Engineer: The design is a 70-residue minibinder against a MaoC family dehydratase from Bdellovibrionales.

Target sequence: MFKVGDKILLSVEITDDMVRKFAEVSGDFNPMHMDDEYAAKTRFKKRIAHGMLSAALISRALGQHLGPGGIYLSQNLKFMSPVYIGDTVSVELTVSSYREERGIGAIETLVKNQNGELCVKGEAMIMTADRV

Starting binder: EESYRARPETADELLAFLREAFPDELDNPNVPFFIKKAIELFKEHKKNNGGPADVYLRKESPTTFVILIR

Predicted starting complex, target first:
Amino acid sequence: MFKVGDKILLSVEITDDMVRKFAEVSGDFNPMHMDDEYAAKTRFKKRIAHGMLSAALISRALGQHLGPGGIYLSQNLKFMSPVYIGDTVSVELTVSSYREERGIGAIETLVKNQNGELCVKGEAMIMTADRV
Amino acid sequence: EESYRARPETADELLAFLREAFPDELDNPNVPFFIKKAIELFKEHKKNNGGPADVYLRKESPTTFVILIR
Repeated sequence: MFKVGDKILLSVEITDDMVRKFAEVSGDFNPMHMDDEYAAKTRFKKRIAHGMLSAALISRALGQHLGPGGIYLSQNLKFMSPVYIGDTVSVELTVSSYREERGIGAIETLVKNQNGELCVKGEAMIMTADRV
Repeated sequence: EESYRARPETADELLAFLREAFPDELDNPNVPFFIKKAIELFKEHKKNNGGPADVYLRKESPTTFVILIR
């Protein structure tokens, strides 16, 4: 049962293995994520994790608290600072609203790096299991 | 995978709880980072929700930690 103001924190180290597995599952083999020499020539100077990999960690953090039959209705995302391989990110979720009679909630979803830089900003809408 | 519960009233109480839950924090740089972020989020929660908060901690792996503050 969600309550307005509830917070979830998930911290995760971003590894090369995670990036490779995400590329395999998604089919996104863009050299910005996969090729050190290519990335070194860009303004980023090093390979970056897929923005969608960082965002997928929101689903990991939120999905563990939906309960059986809970539904992830929608997610908006804005990609800000890049996430580099070897970074540790904090996924920070805050319940901003919850309508108990409908079981519908809004969750602020932020991903930040170890330096406090905002990497992903967004909002999730969810429905809890007792209304599905 | 270990889970812990507490009901701290202050950030100092939360810090004490987290230090007990992570007895080897000097060997894992991810632990100080997680603790710092957890304290920050607890303080934000307390601004909007006075009184003690229920805290649920889960260690999923040496590099992955989860805390729920309600």

How does it sit?

Analyst: All structures and outcomes here come from comparing computed predictions, not from measurements. The binder's third strand pairs with a target strand: binder F65, I67 and I69 form backbone hydrogen bonds with target S11, L9 and K7. Alongside, the binder's second helix lays F34, K37 and L41 against target L9, and F33 against the patch around target T88 and Q114. Binder K37, E44 and R70 form salt bridges with target E92, K7 and D6, respectively.

Engineer: With that as the parent, what about the binder replacements N to K at position 30 and F to W at position 65?

Analyst: The mutant scores below the parent. Lysine trades hydrogen bonds to target E13 and T88 for a salt bridge with E13, and binder F33 loses some packing. Tryptophan keeps the backbone bond to target S11. Either replacement could be responsible.

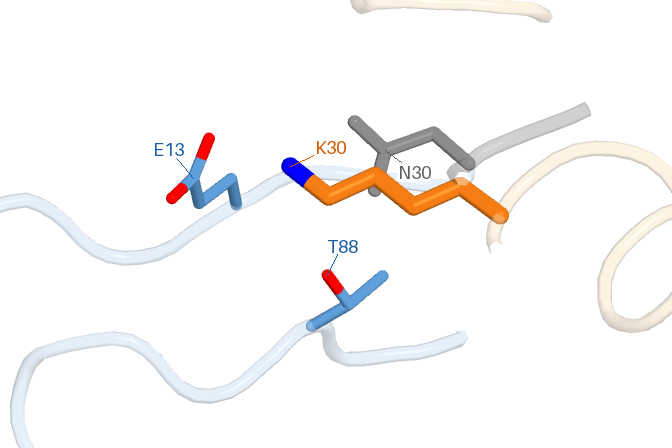
N to K at position 30 near target E13 and T88, with the old side chain gray, the new one orange and target residues blue. Each close-up shows one of several predicted models, with close polar atoms joined by dashes; the text counts only contacts that most of the models share.

Engineer: F to T at position 33, with K to N at position 37?

Analyst: Predicted binding is about the same, so the parent stays. Threonine gives up the ring's broad packing and only grazes target Q114. Asparagine loses the salt bridge to target E92 but hydrogen-bonds to S90. The contacts don't explain why these losses cost so little.

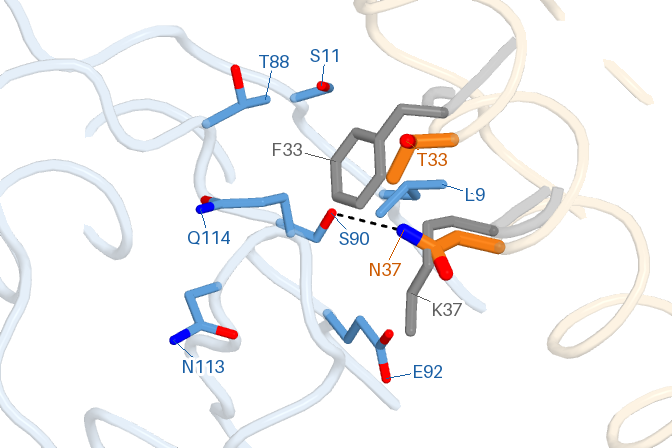
F to T at position 33 and K to N at position 37, with target S90, E92 and Q114.

Engineer: F to D at position 34, and R to A at position 70?

Analyst: Predicted affinity is far lower. Aspartate hydrogen-bonds to target S11 instead of covering the hydrophobic L9, while alanine loses the salt bridge to target D6 and the hydrogen bond to M1's backbone. Binder N30 also loses its hydrogen bonds. Any of these losses may contribute.

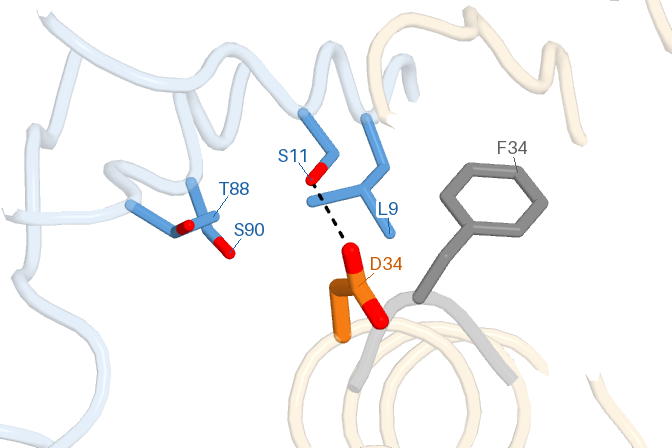
F to D at position 34, with target L9 and S11.

Engineer: How about F to K at position 34, with I to V at position 67?

Analyst: That comes out far behind in the prediction. Both original side chains rest on target L9, so a charge and a shorter side chain plausibly spoil that packing. The mutant cannot be placed reliably, though, leaving its contacts unknown.

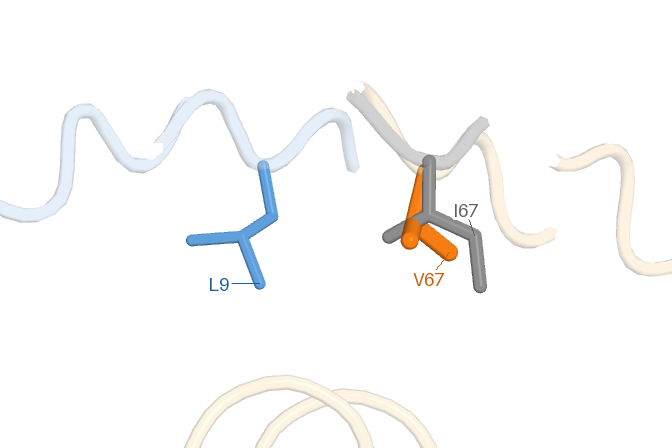
I to V at position 67, beside target L9.

Engineer: V to A at position 66, and I to L at position 67?

Analyst: This pair is predicted to strengthen binding, and the mutant becomes the parent. Alanine keeps only a light touch on target L10, while leucine retains the backbone bond and packing with target L9. Binder T63 gains a backbone bond to target E13, and binder I69 packs against target K7 as binder L41 leaves it. The strands may pair more comfortably, but neither replacement can take sole credit.

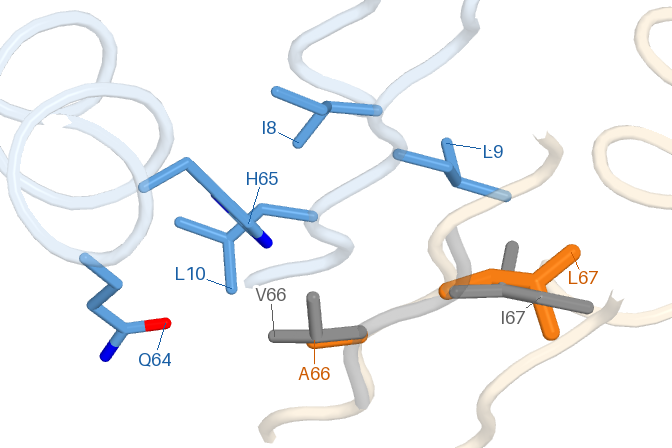
V to A at position 66 and I to L at position 67, with target L9 and L10.

Engineer: F to S at position 34, plus F to W at position 65?

Analyst: Predicted binding is much weaker. Serine exchanges packing on target L9 for a hydrogen bond to S11, though tryptophan now touches both. Losing binder F34 again accompanies a large drop, suggesting that its hydrophobic ring matters, but tryptophan may share the blame.

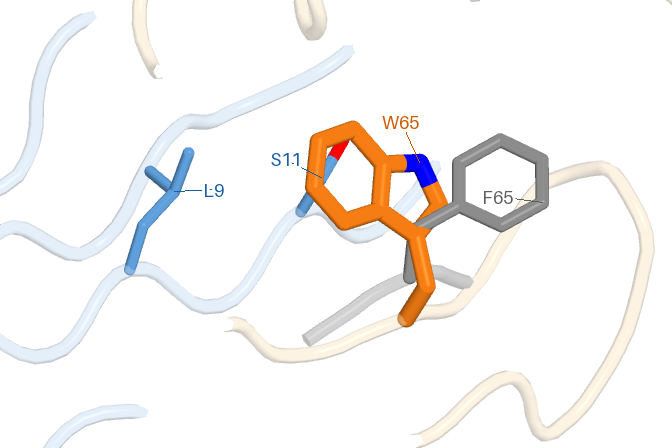
F to W at position 65, with target L9 and S11.

Engineer: P to K at position 32, and E to I at position 60?

Analyst: The mutant comes out ahead in the prediction and is the new parent. Position 32 has no lasting target contact either way. Isoleucine gives up a salt bridge with target R60 and merely brushes it and L10, while binder T63 loses its backbone bond. These contacts don't account for the gain.

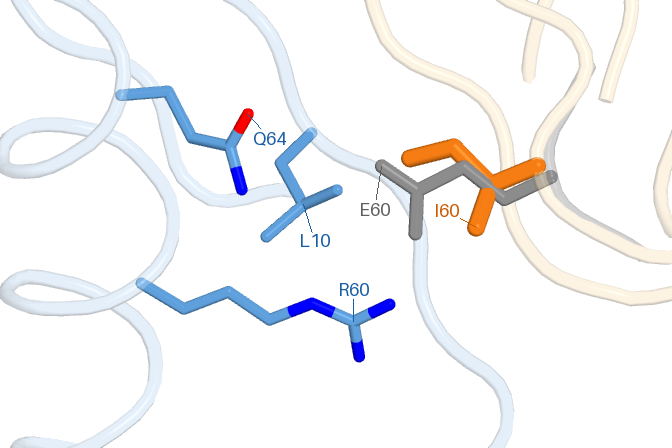
E to I at binder position 60, with target L10, R60 and Q64.

Engineer: What follows from L to D at position 41 and F to H at position 65?

Analyst: They are predicted to weaken binding sharply. Leucine spans target K7, L9 and E92, whereas aspartate packs only against K7 and brings a negative charge near E92. Histidine preserves the backbone bond to target S11, so lost packing and repulsion at position 41 seem the likelier cause.

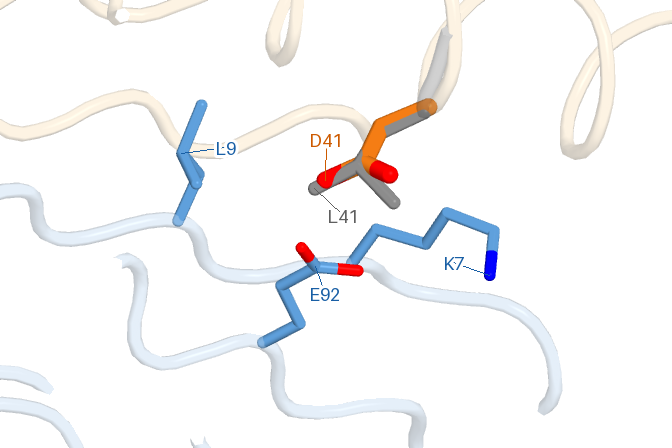
L to D at position 41, with target K7, L9 and E92.

Engineer: F to A at position 33, with L to I at position 67?

Analyst: Predicted affinity is lower. Alanine cannot reach the patch around target T88, S90 and Q114, while isoleucine keeps the contacts with target L9. The vacated patch may matter, but this also undoes part of an earlier favorable pair.

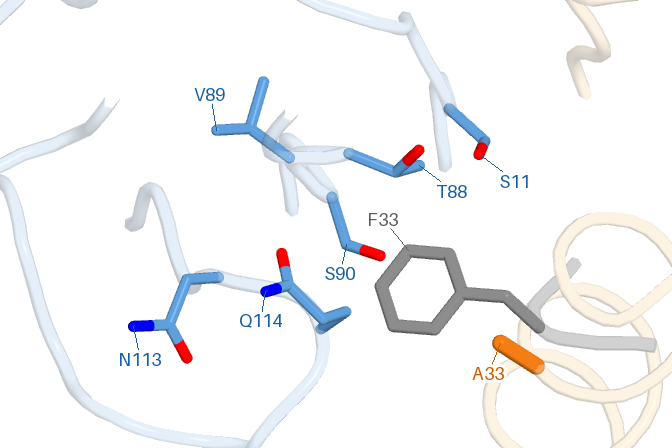
F to A at position 33, with target T88, S90 and Q114.

Engineer: P to A at position 23, and F to L at position 33?

Analyst: The mutant scores about level with the parent, which stays. Position 23, in a loop, makes no regular target contact before or after. Leucine still lies against target T88 and Q114, so partial coverage there may suffice.

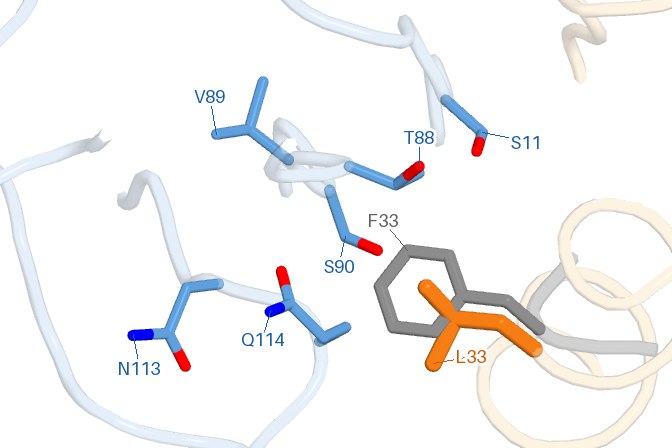
F to L at position 33, with target T88 and Q114.

Engineer: K to R at position 37, and N to E at position 48?

Analyst: Predicted affinity hardly moves, and neither is kept. Arginine preserves the salt bridge to target E92 and remains near the like-charged K112, but leaves L9. Glutamate adds a salt bridge to target K7, perhaps worth little because binder E44 already pairs with it.

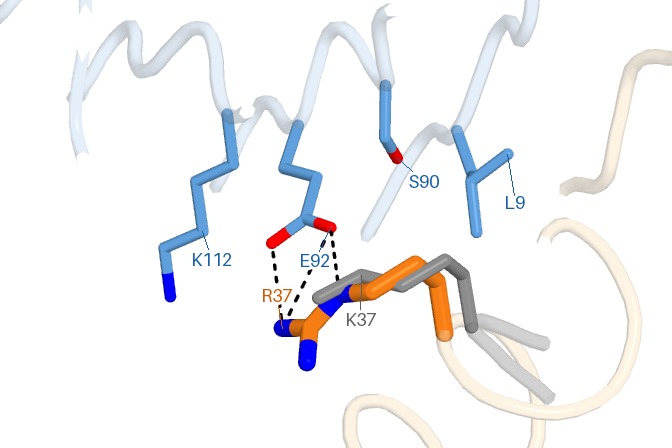
K to R at position 37, with target L9, E92 and K112.

Engineer: F to Y at position 33, with K to M at position 37?

Analyst: This one comes out behind in the prediction. Tyrosine adds hydrogen bonds to target S90, K112 and N113, while methionine keeps contact with target L9 but loses S90 and the E92 salt bridge. The new bonds may not repay the cost of taking a hydroxyl out of water. The lost bridge alone is a doubtful explanation, since the asparagine mutant tolerates that loss.

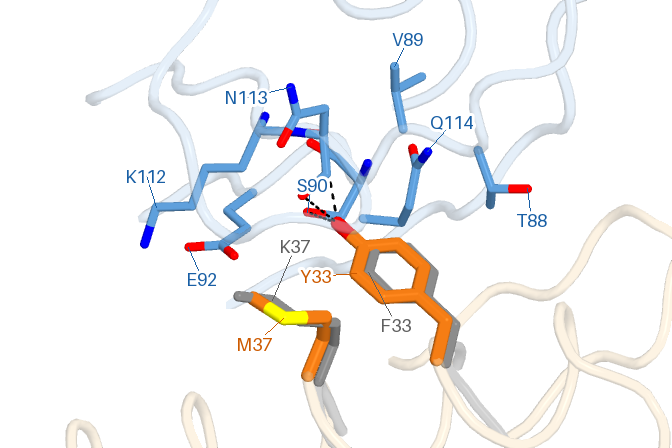
F to Y at position 33 and K to M at position 37, with target S90, E92, K112 and N113.

Engineer: N to L at position 30, and I to Y at position 60?

Analyst: It scores far below the parent. Leucine touches target T88 but cannot make asparagine's hydrogen bonds to it and E13. Tyrosine gains a hydrogen bond to target Q64, while binder E40 ends up near the like-charged target E92. Losing the polar contacts at position 30 may hurt, though the bulky tyrosine could too.

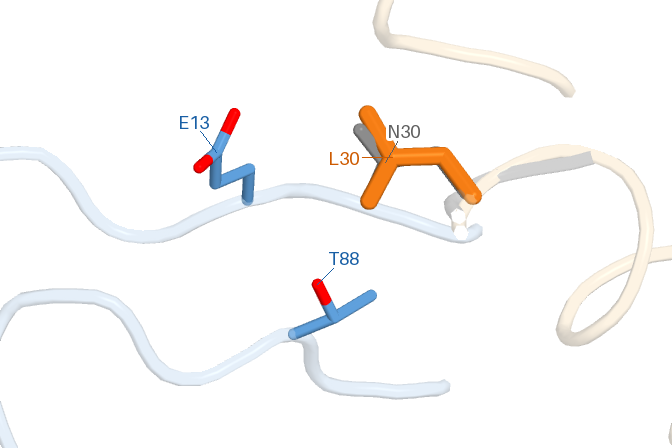
N to L at position 30, with target E13 and T88.

Engineer: L to R at position 67, and R to K at position 70?

Analyst: Predicted binding is far weaker, and no dependable bound arrangement emerges. In the parent, binder L67 lies against target L9, and binder R70 holds target D6 and M1. Arginine probably suits that hydrophobic contact poorly, and lysine may not reproduce the bonds at position 70.

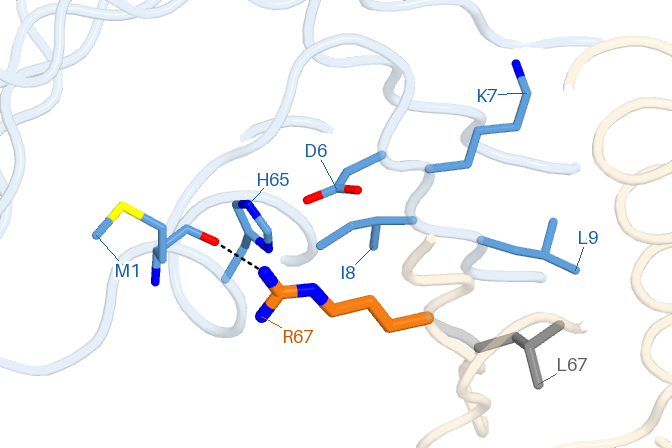
L to R at position 67, with target K7, I8 and L9.

Engineer: E to D at position 44, with F to H at position 65?

Analyst: The prediction is essentially unchanged, so the parent stands. Aspartate keeps the salt bridge to target K7, and histidine the backbone bond to target S11. Tolerance of histidine here points further to aspartate at position 41 as the cause of that earlier drop.

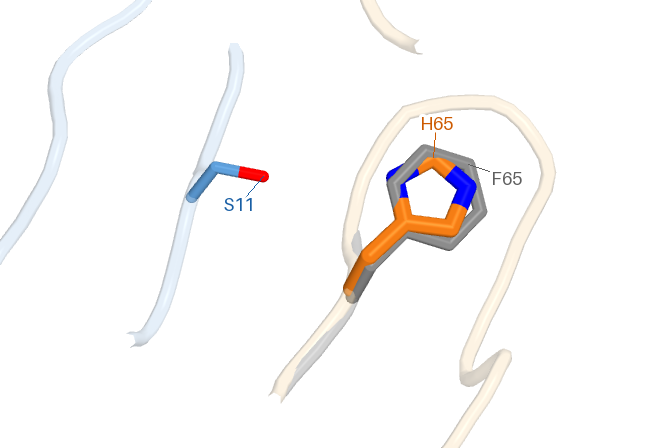
F to H at binder position 65, beside target S11.

Engineer: F to G at position 33, and I to V at position 69?

Analyst: Together they are predicted to weaken binding. Glycine abandons the patch around target T88 and may destabilize the binder's helix. Valine keeps the backbone bond to target K7 but no longer packs against it, so both could contribute.

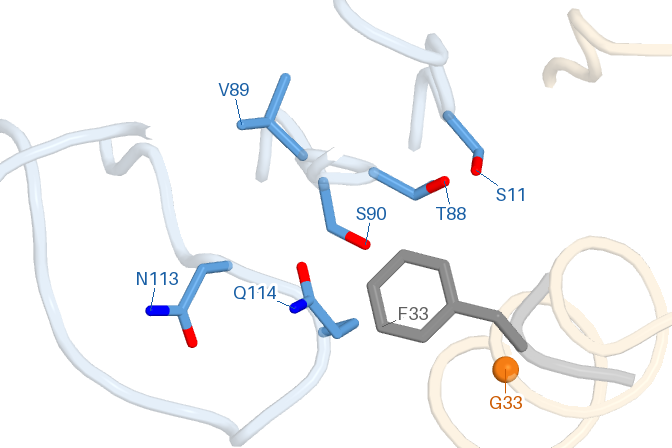
F to G at position 33, with target T88, S90 and Q114.

Engineer: Which design is best overall?

Analyst: The current parent, which scores above the start and has a confidently predicted interface. It carries P to K at position 32, E to I at position 60, V to A at position 66 and I to L at position 67.

Final binder: EESYRARPETADELLAFLREAFPDELDNPNVKFFIKKAIELFKEHKKNNGGPADVYLRKISPTTFALLIR

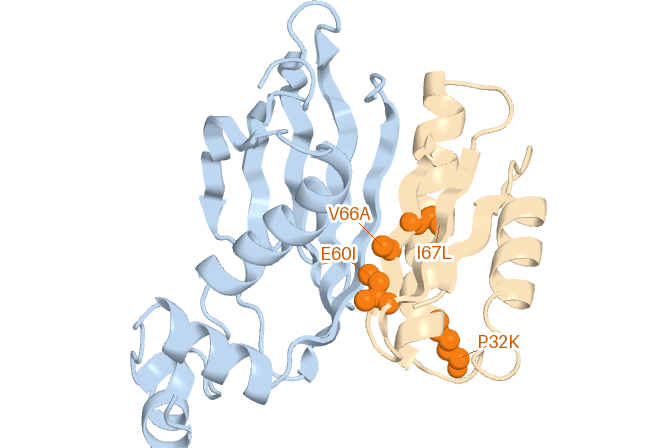
The final complex, with the target pale blue, the binder pale orange and side chains that differ from the start as orange spheres.

Engineer: What does this target want from a binder?

Analyst: The predictions favor backbone pairing through binder positions 65, 67 and 69, with hydrophobic cover for target L9 from binder F34, L41 and L67. Around that core, they favor keeping binder N30's hydrogen bonds, an acid at position 44 facing target K7, and probably binder R70 facing target D6. Binder position 33 appears to need some bulk: phenylalanine, leucine and threonine hold level, while mutants with alanine, glycine or the larger tyrosine fall behind.

Because replacements come in pairs, these preferences are inferences. The clearest things to avoid are charged or small polar side chains at binder positions 34, 41 and 67, and assuming that an extra hydrogen bond or salt bridge will raise predicted affinity.